Student: The target is the Pcc1-like subunit of the KEOPS complex from Haloarcula: MTAPHRTYLTAEYDSADRARAIERSIRPEIDDIEGDRTTARLSRNGRQVELAVEAADLVALRAGINTWLTLRGVAEDALAGHS

The starting design is a 94-residue minibinder: SEEEEVKEFLAELVEILATQKSNSKVLIKIRMQLSDGRLFLWVIEREVVNGVVLIYGSIKLLPAGATPEDVEEVFEEMAEEAEEALEEAAEALQ

The two are predicted to dock like this:
Amino acid sequence: MTAPHRTYLTAEYDSADRARAIERSIRPEIDDIEGDRTTARLSRNGRQVELAVEAADLVALRAGINTWLTLRGVAEDALAGHS
Amino acid sequence: SEEEEVKEFLAELVEILATQKSNSKVLIKIRMQLSDGRLFLWVIEREVVNGVVLIYGSIKLLPAGATPEDVEEVFEEMAEEAEEALEEAAEALQ
């Protein structure tokens, strides 16, 4: 009923432009993190991209965080193809 | 137990990061509140040097009464440790 687990993940990149690109790539996918038992908020401050996740139990929390890290990795891999 | 599950989860996060191809330097800070109010703090830094992925991670467990200022101070300390460890590892590769 209440969300007994909260987590805040902050990923800091080497530039604000990089962080912005990552955030824009992940923003449309935020629904993949949220579910019946999970809520998530994505924000960016300068070089930092932050995800706040609240979940009903630890299983739901793990799923949300794993999804976020996977989406971040895909976005980063896509950006790495720039060079 | 909840502590064991959190530690297993954090090990899983390290494996995910180790398989990613990005060359970006990134610092990840995780604050997990346990059901009894205690806090797990985790800092991971990932960097690629000469094609080699370097990862340093650390975990701290704080009592339920820890203040936001205490949390920020511990995060800063953990981040400095990670940065120093990766600088040493990077120098060893060059």
């Amino acid at each position: 009923m209440t969300a007994p687990h909260r987590t805040y993940l902050t990923a800091e990149y080497d530039s604000a432009d990089r962080a912005r690109a990552i955030e824009r790539s992940i923003r449309p996918e935020i629904d993949d993190i949220e579910g019946d038992r999970t809520t998530a908020r994505l924000s960016r401050n300068g070089r930092q991209v932050e995800l706040a996740v609240e979940a009903a139990d630890l299983v739901a929390l793990r799923a949300g965080i794993n999804t976020w890290l996977t989406l971040r990795g895909v976005a980063e891999d896509a950006l790495a193809g720039h060079s | 137990s909840e502590e064991e599950e959190v530690k297993e989860f954090l090990a899983e996060l390290v494996e995910i990061l180790a398989t990613q191809k990005s060359n970006s330097k990134v610092l990840i800070k995780i604050r997990m509140q346990l059901s009894d109010g205690r806090l797990f703090l985790w800092v991971i830094e990932r960097e690629v040097v000469n094609g080699v992925v370097l990862i340093y991670g650390s975990i701290k467990l704080l009592p339920a009464g820890a203040t936001p200022e205490d949390v920020e101070e511990v995060f800063e300390e953990m981040a400095e440790e990670a940065e120093e460890a990766l600088e040493e590892a990077a120098e060893a590769l060059q």

How does it sit on the target?

Tutor: All the structures and binding effects here are computed predictions, with no laboratory measurement behind them. The binder's first strand runs along a target strand, with binder L27, K29, R31 and Q33 forming backbone hydrogen bonds to target E12, T10, Y8 and R6, respectively.

The binder's first helix lies against a target helix. Binder F9 rests on target R62 and I65, binder L13 meets target L69, and binder E12 forms a salt bridge with target R62 and a hydrogen bond with N66. In the connecting loop, binder Q20, K21 and S22 reach the target from L69 to D77.

Student: What does F9→M do in the binder's helix?

Tutor: This mutant ranks higher than the start and becomes the best design so far. The phenylalanine contacts target R62 and I65, and the methionine stays against R62. A flexible chain may fit this helical surface more easily than a rigid ring, though the contacts alone don't explain the gain.

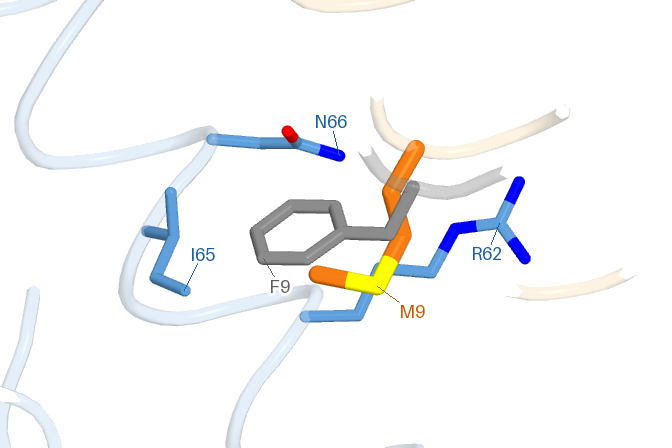
Binder F9→M beside target R62, I65 and N66, with the old side chain gray, the new one orange and target residues blue. Only one of the repeated predictions is pictured each time, with dashes for its possible hydrogen bonds; a bond that most other predictions lack is treated as absent in the text.

Student: Keeping M9, what about S24→E in the binder's loop?

Tutor: It is predicted to be advantageous and is carried forward. The serine hydrogen-bonds to target R18 and E76. The glutamate lies against target Y13, R18 and E76 and forms a salt bridge with R18. That charge pairing may help, although binder Q20 loses its contact with target G73, and binder S22 its backbone bond to target D77.

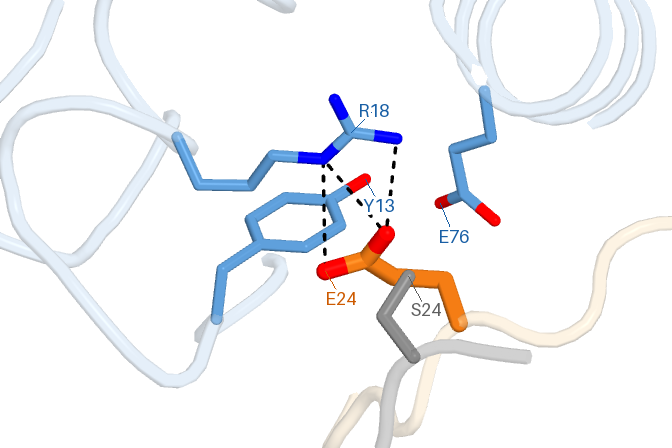
Binder S24→E with target Y13, R18 and E76.

Student: Suppose the binder takes M9→Q, I16→Y and L27→K together.

Tutor: That mutant ranks far lower and is set aside. Binder Q9 keeps target R62 but lacks the contact with L61 that methionine has in the best design so far. Binder position 16 moves from target N66 to L69, where the tyrosine hydrogen-bonds to the backbone. Binder K27 pairs with target T10 instead of E12, binder V26 leaves target A11 and Y13, and binder E12 loses its bond to target N66. This suggests a shifted strand pairing, but no single substitution can be blamed.

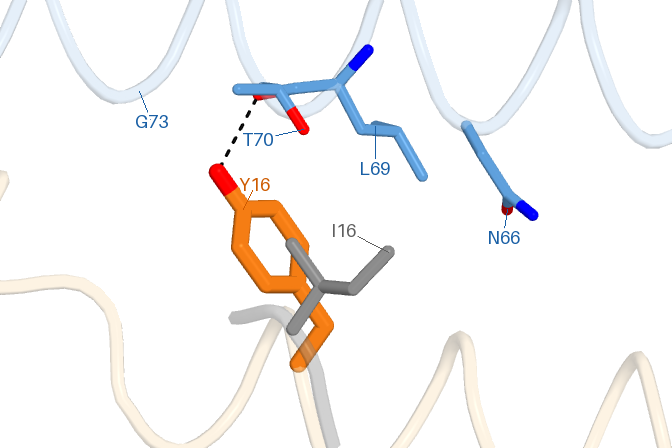
Binder I16→Y with target N66, L69, T70 and G73.

Student: How does I30→P fare in the binder's first strand?

Tutor: The calculation strongly disfavors it. Both residues touch target L9, and the mutant even adds contact from binder E12 to target R62 and from binder M32 to target L58. The likely cause lies in the backbone: proline has no amide hydrogen and restricted geometry, which suit the middle of a strand poorly.

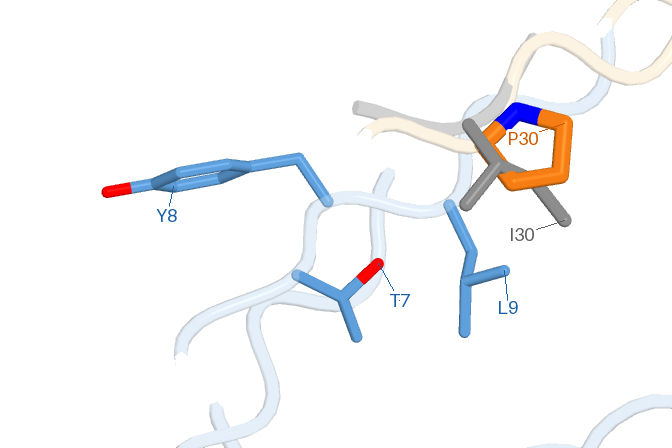
Binder I30→P near target T7, Y8 and L9.

Student: And M32→I, further along that strand?

Tutor: It is predicted to be tolerated, ranking about the same, so M32 stays. Isoleucine keeps the methionine's contact with target L61 and adds T7, while binder I28 reaches target R72. Either hydrophobic side chain seems adequate here.

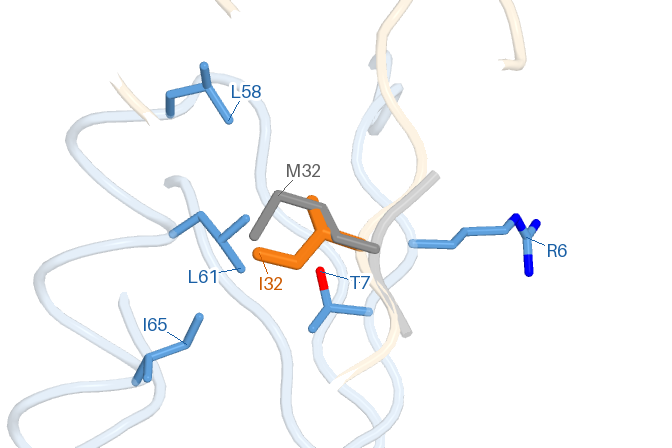
Binder M32→I among target R6, T7, L58, L61 and I65.

Student: What happens with K25→Y in the binder's loop?

Tutor: It ranks lower and is dropped. The lysine only grazes target E12, Y13 and D14. The tyrosine settles against D14, and binder S22 regains its backbone bond to target D77. Since target E12 and D14 are acidic, losing a nearby positive charge may cost more than the ring contributes.

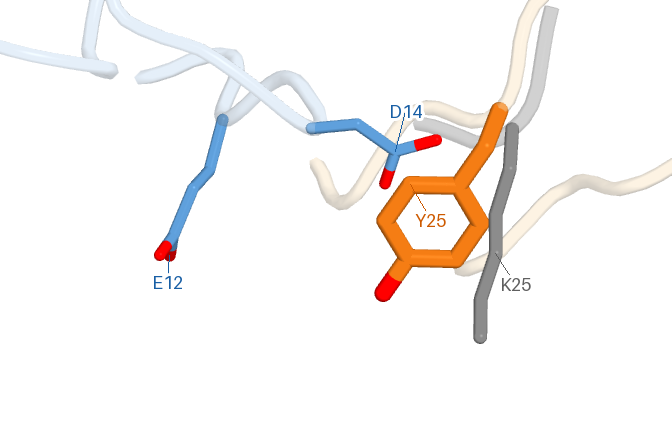
Binder K25→Y beside target E12 and D14.

Student: What about S22→P in the same loop?

Tutor: This is predicted to be severely damaging. The serine hydrogen-bonds to target E76. Proline sits against E76 and D77 without that bond, and binder E24 loses its own contact with E76. The missing hydroxyl, a constrained loop or both could be responsible.

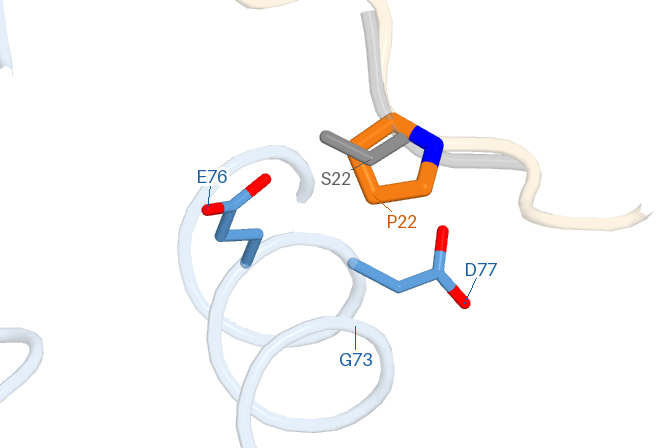
Binder S22→P with target G73, E76 and D77.

Student: How does the binder do with E2→Q, E12→I and L27→G combined?

Tutor: It ranks far below the best design so far. Binder position 2 gives up only a faint contact with target H5 and L58, but position 12 loses its salt bridge to target R62 and its hydrogen bond to N66. Binder G27 still pairs with target E12, though glycine may loosen the strand. Binder Q20 also loses its bonds to target L69 and R72, and binder V26 leaves target Y13. The lost polar interactions are a plausible cause, but the substitutions' effects can't be separated.

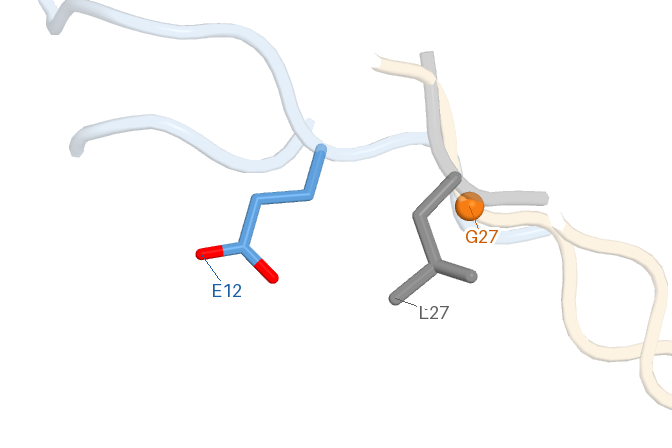
Binder L27→G opposite target E12.

Student: Does K29→V in the binder's strand change anything?

Tutor: The ranking is about the same, and K29 is retained. Both residues pair with target T10 through the backbone, which probably matters more here than the side chain. Nearby, binder I28 trades target A11 for R72, and binder R31 gains a salt bridge with target E50.

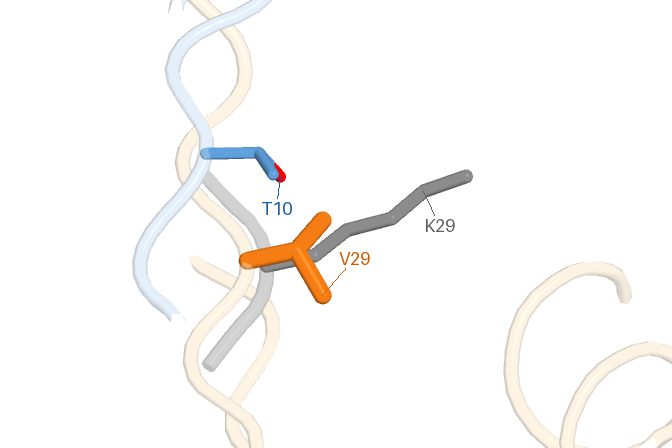
Binder K29→V opposite target T10.

Student: Back in the binder's loop, what does E24→G do?

Tutor: It is predicted to be tolerated, with no clear gain, so E24 stays. Glycine loses the salt bridge to target R18 and the contact with Y13, and only brushes R18 and E76. Meanwhile binder I16 meets target L69, and binder Q20 and S22 recover their contacts with target G73 and D77. These may compensate, so although glutamate outranks serine, its salt bridge appears dispensable.

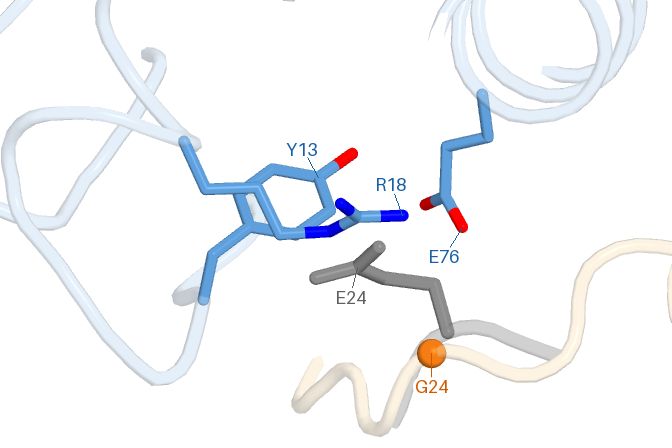
Binder E24→G with target Y13, R18 and E76.

Student: And L13→A in the binder's helix?

Tutor: The calculation favors it, making this the best design so far. Leucine rests on target I65 and L69, whereas alanine hardly reaches L69. Elsewhere, binder I28 meets target R72, and binder L34 and S35 engage target H5, the latter through a backbone hydrogen bond. A smaller residue may let the rest of the binder settle more comfortably.

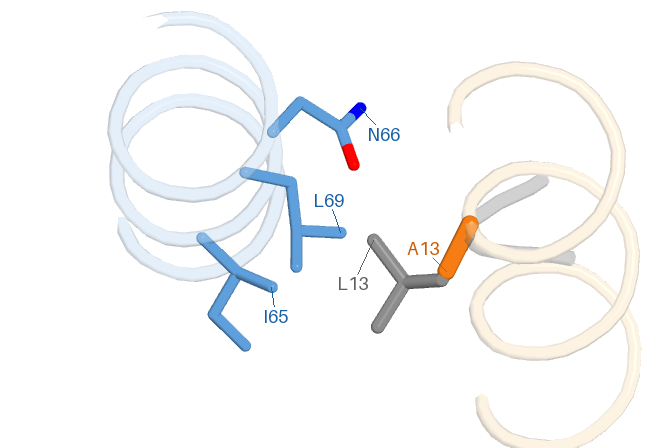
Binder L13→A near target I65, N66 and L69.

Student: With A13 in place, how does the binder respond to Q33→F?

Tutor: It ranks about level, so the substitution isn't kept. The backbone pairing with target R6 persists, and the ring adds contact with R6 and Y8. Binder K29 gains a backbone hydrogen bond to target T10, and binder R31 a salt bridge to target E50. Extra contacts evidently need not raise the ranking.

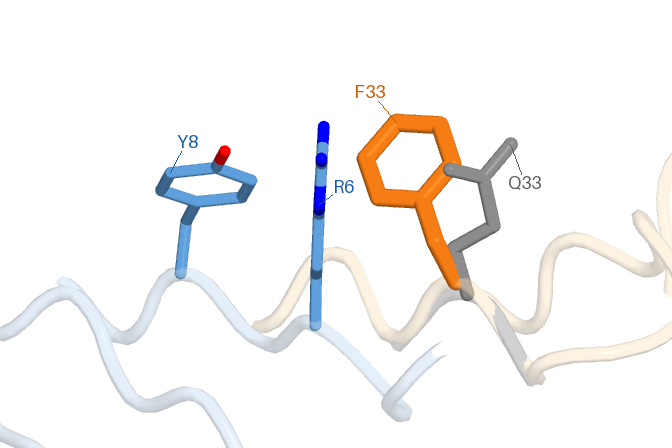
Binder Q33→F beside target R6 and Y8.

Student: What if the binder carries M32→V, Q33→D and W42→Q?

Tutor: This mutant ranks higher, and all three substitutions are carried forward. Where binder M32 leans on target L61, valine only skims R6, T7, L61 and I65. Binder D33 keeps the backbone pairing with target R6 and now lies against that arginine, where a negative charge may be welcome. In the binder's second strand, position 42 loses a marginal contact with target I65.

Binder I16 gains target L69, binder I28 gains target W68, and binder R31 forms a backbone bond to target T7, while binder L34 and S35 release target H5. Reduced bulk may again help the fit, but the credit belongs to the combination.

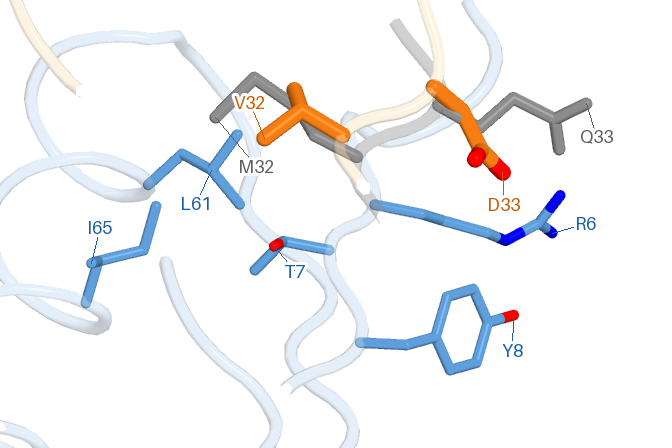
Binder M32→V and Q33→D with target R6, T7, Y8, L61 and I65.

Student: On that binder, what does K29→Y do?

Tutor: It is predicted to be neutral, and K29 remains. Tyrosine preserves the backbone pairing with target T10, lies across target T10 and E12, and hydrogen-bonds to that glutamate. As with valine, the side chain here seems to matter little.

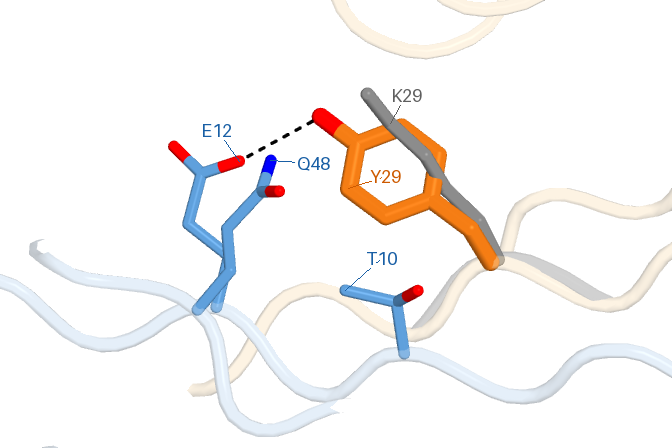
Binder K29→Y near target T10, E12 and Q48.

Student: How about A13→I, V32→L and D33→P together in the binder?

Tutor: The calculation disfavors them. Binder I13 now presses on target I65 and L69, binder L32 on target T7 and L61, and binder M9 on target L61. However, binder P33 loses the backbone pairing with target R6, and binder I28 leaves target W68. Either the broken pairing or the added bulk could account for the drop.

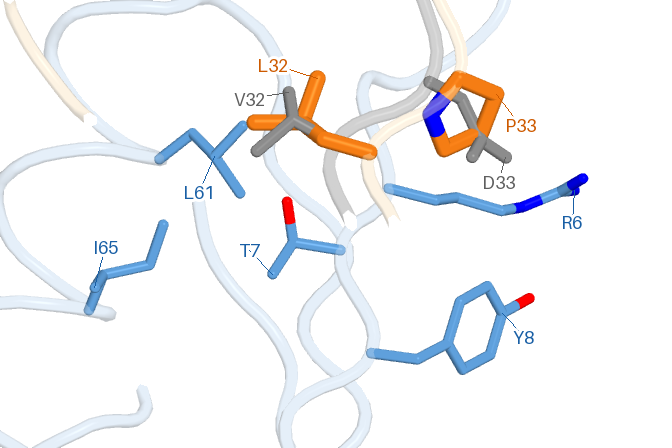
Binder V32→L and D33→P with target R6, T7, Y8, L61 and I65.

Student: And R31→P in the binder's strand?

Tutor: It ranks far lower. Proline still touches target Y8 and keeps a backbone bond to T7, but the arginine's backbone pairing with Y8 is gone, as expected without an amide hydrogen. Contacts shift elsewhere too: binder E5, I16 and I28 lose target L58, L69 and W68, while binder V6, M9 and I30 gain target L58, L61 and I65. Interrupted strand pairing is the likeliest explanation.

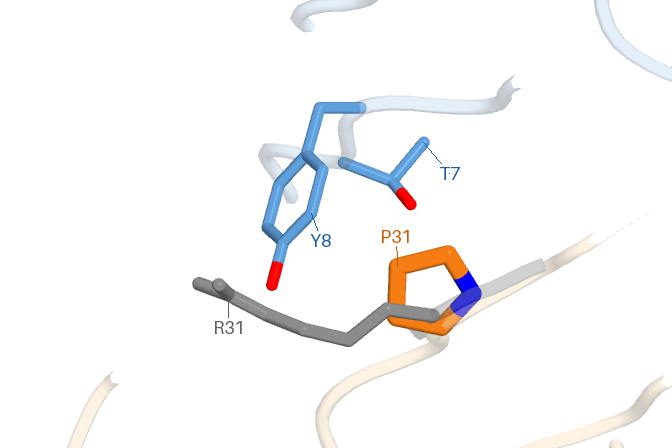
Binder R31→P opposite target T7 and Y8.

Student: Which design is best overall?

Tutor: The binder carrying F9→M, L13→A, S24→E, M32→V, Q33→D and W42→Q ranks far higher than the start, and its interface is predicted with confidence. Its sequence is: SEEEEVKEMLAEAVEILATQKSNEKVLIKIRVDLSDGRLFLQVIEREVVNGVVLIYGSIKLLPAGATPEDVEEVFEEMAEEAEEALEEAAEALQ

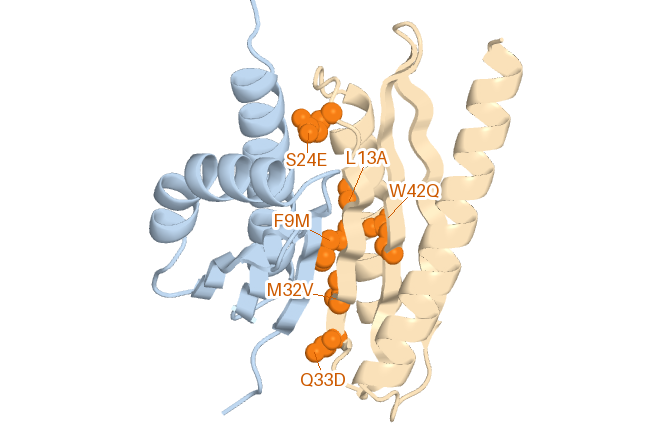
The final complex, with the target pale blue, the binder pale orange and side chains that differ from the start as orange spheres.

Student: What does this target want from a binder?

Tutor: The predictions favor an unbroken strand, with binder positions 27, 29, 31 and 33 pairing to the backbone of target E12, T10, Y8 and R6. Between them, hydrophobic binder V26, I28 and I30 cover target L9, A11, Y13 and W68. Binder positions 29 and 33 accept varied side chains as long as the pairing holds.

On the binder's helix, they favor methionine over phenylalanine at 9 and a small residue at 13. The best design also keeps glutamate at 12 for target R62 and N66, and isoleucine at 16 for target N66 and L69. In its loop, polar Q20 and S22 hydrogen-bond to target L69, R72 and E76, glutamate or glycine serves at 24, and lysine outranks tyrosine at 25. Binder V32, D33 and Q42 are favored as a set.

The predictions argue against proline at binder positions 22, 30 and 31, and, less certainly, against proline at 33 or removing the charge at 12. They give no reward for aromatic rings at 25, 29 or 33, even though these touch more of the target.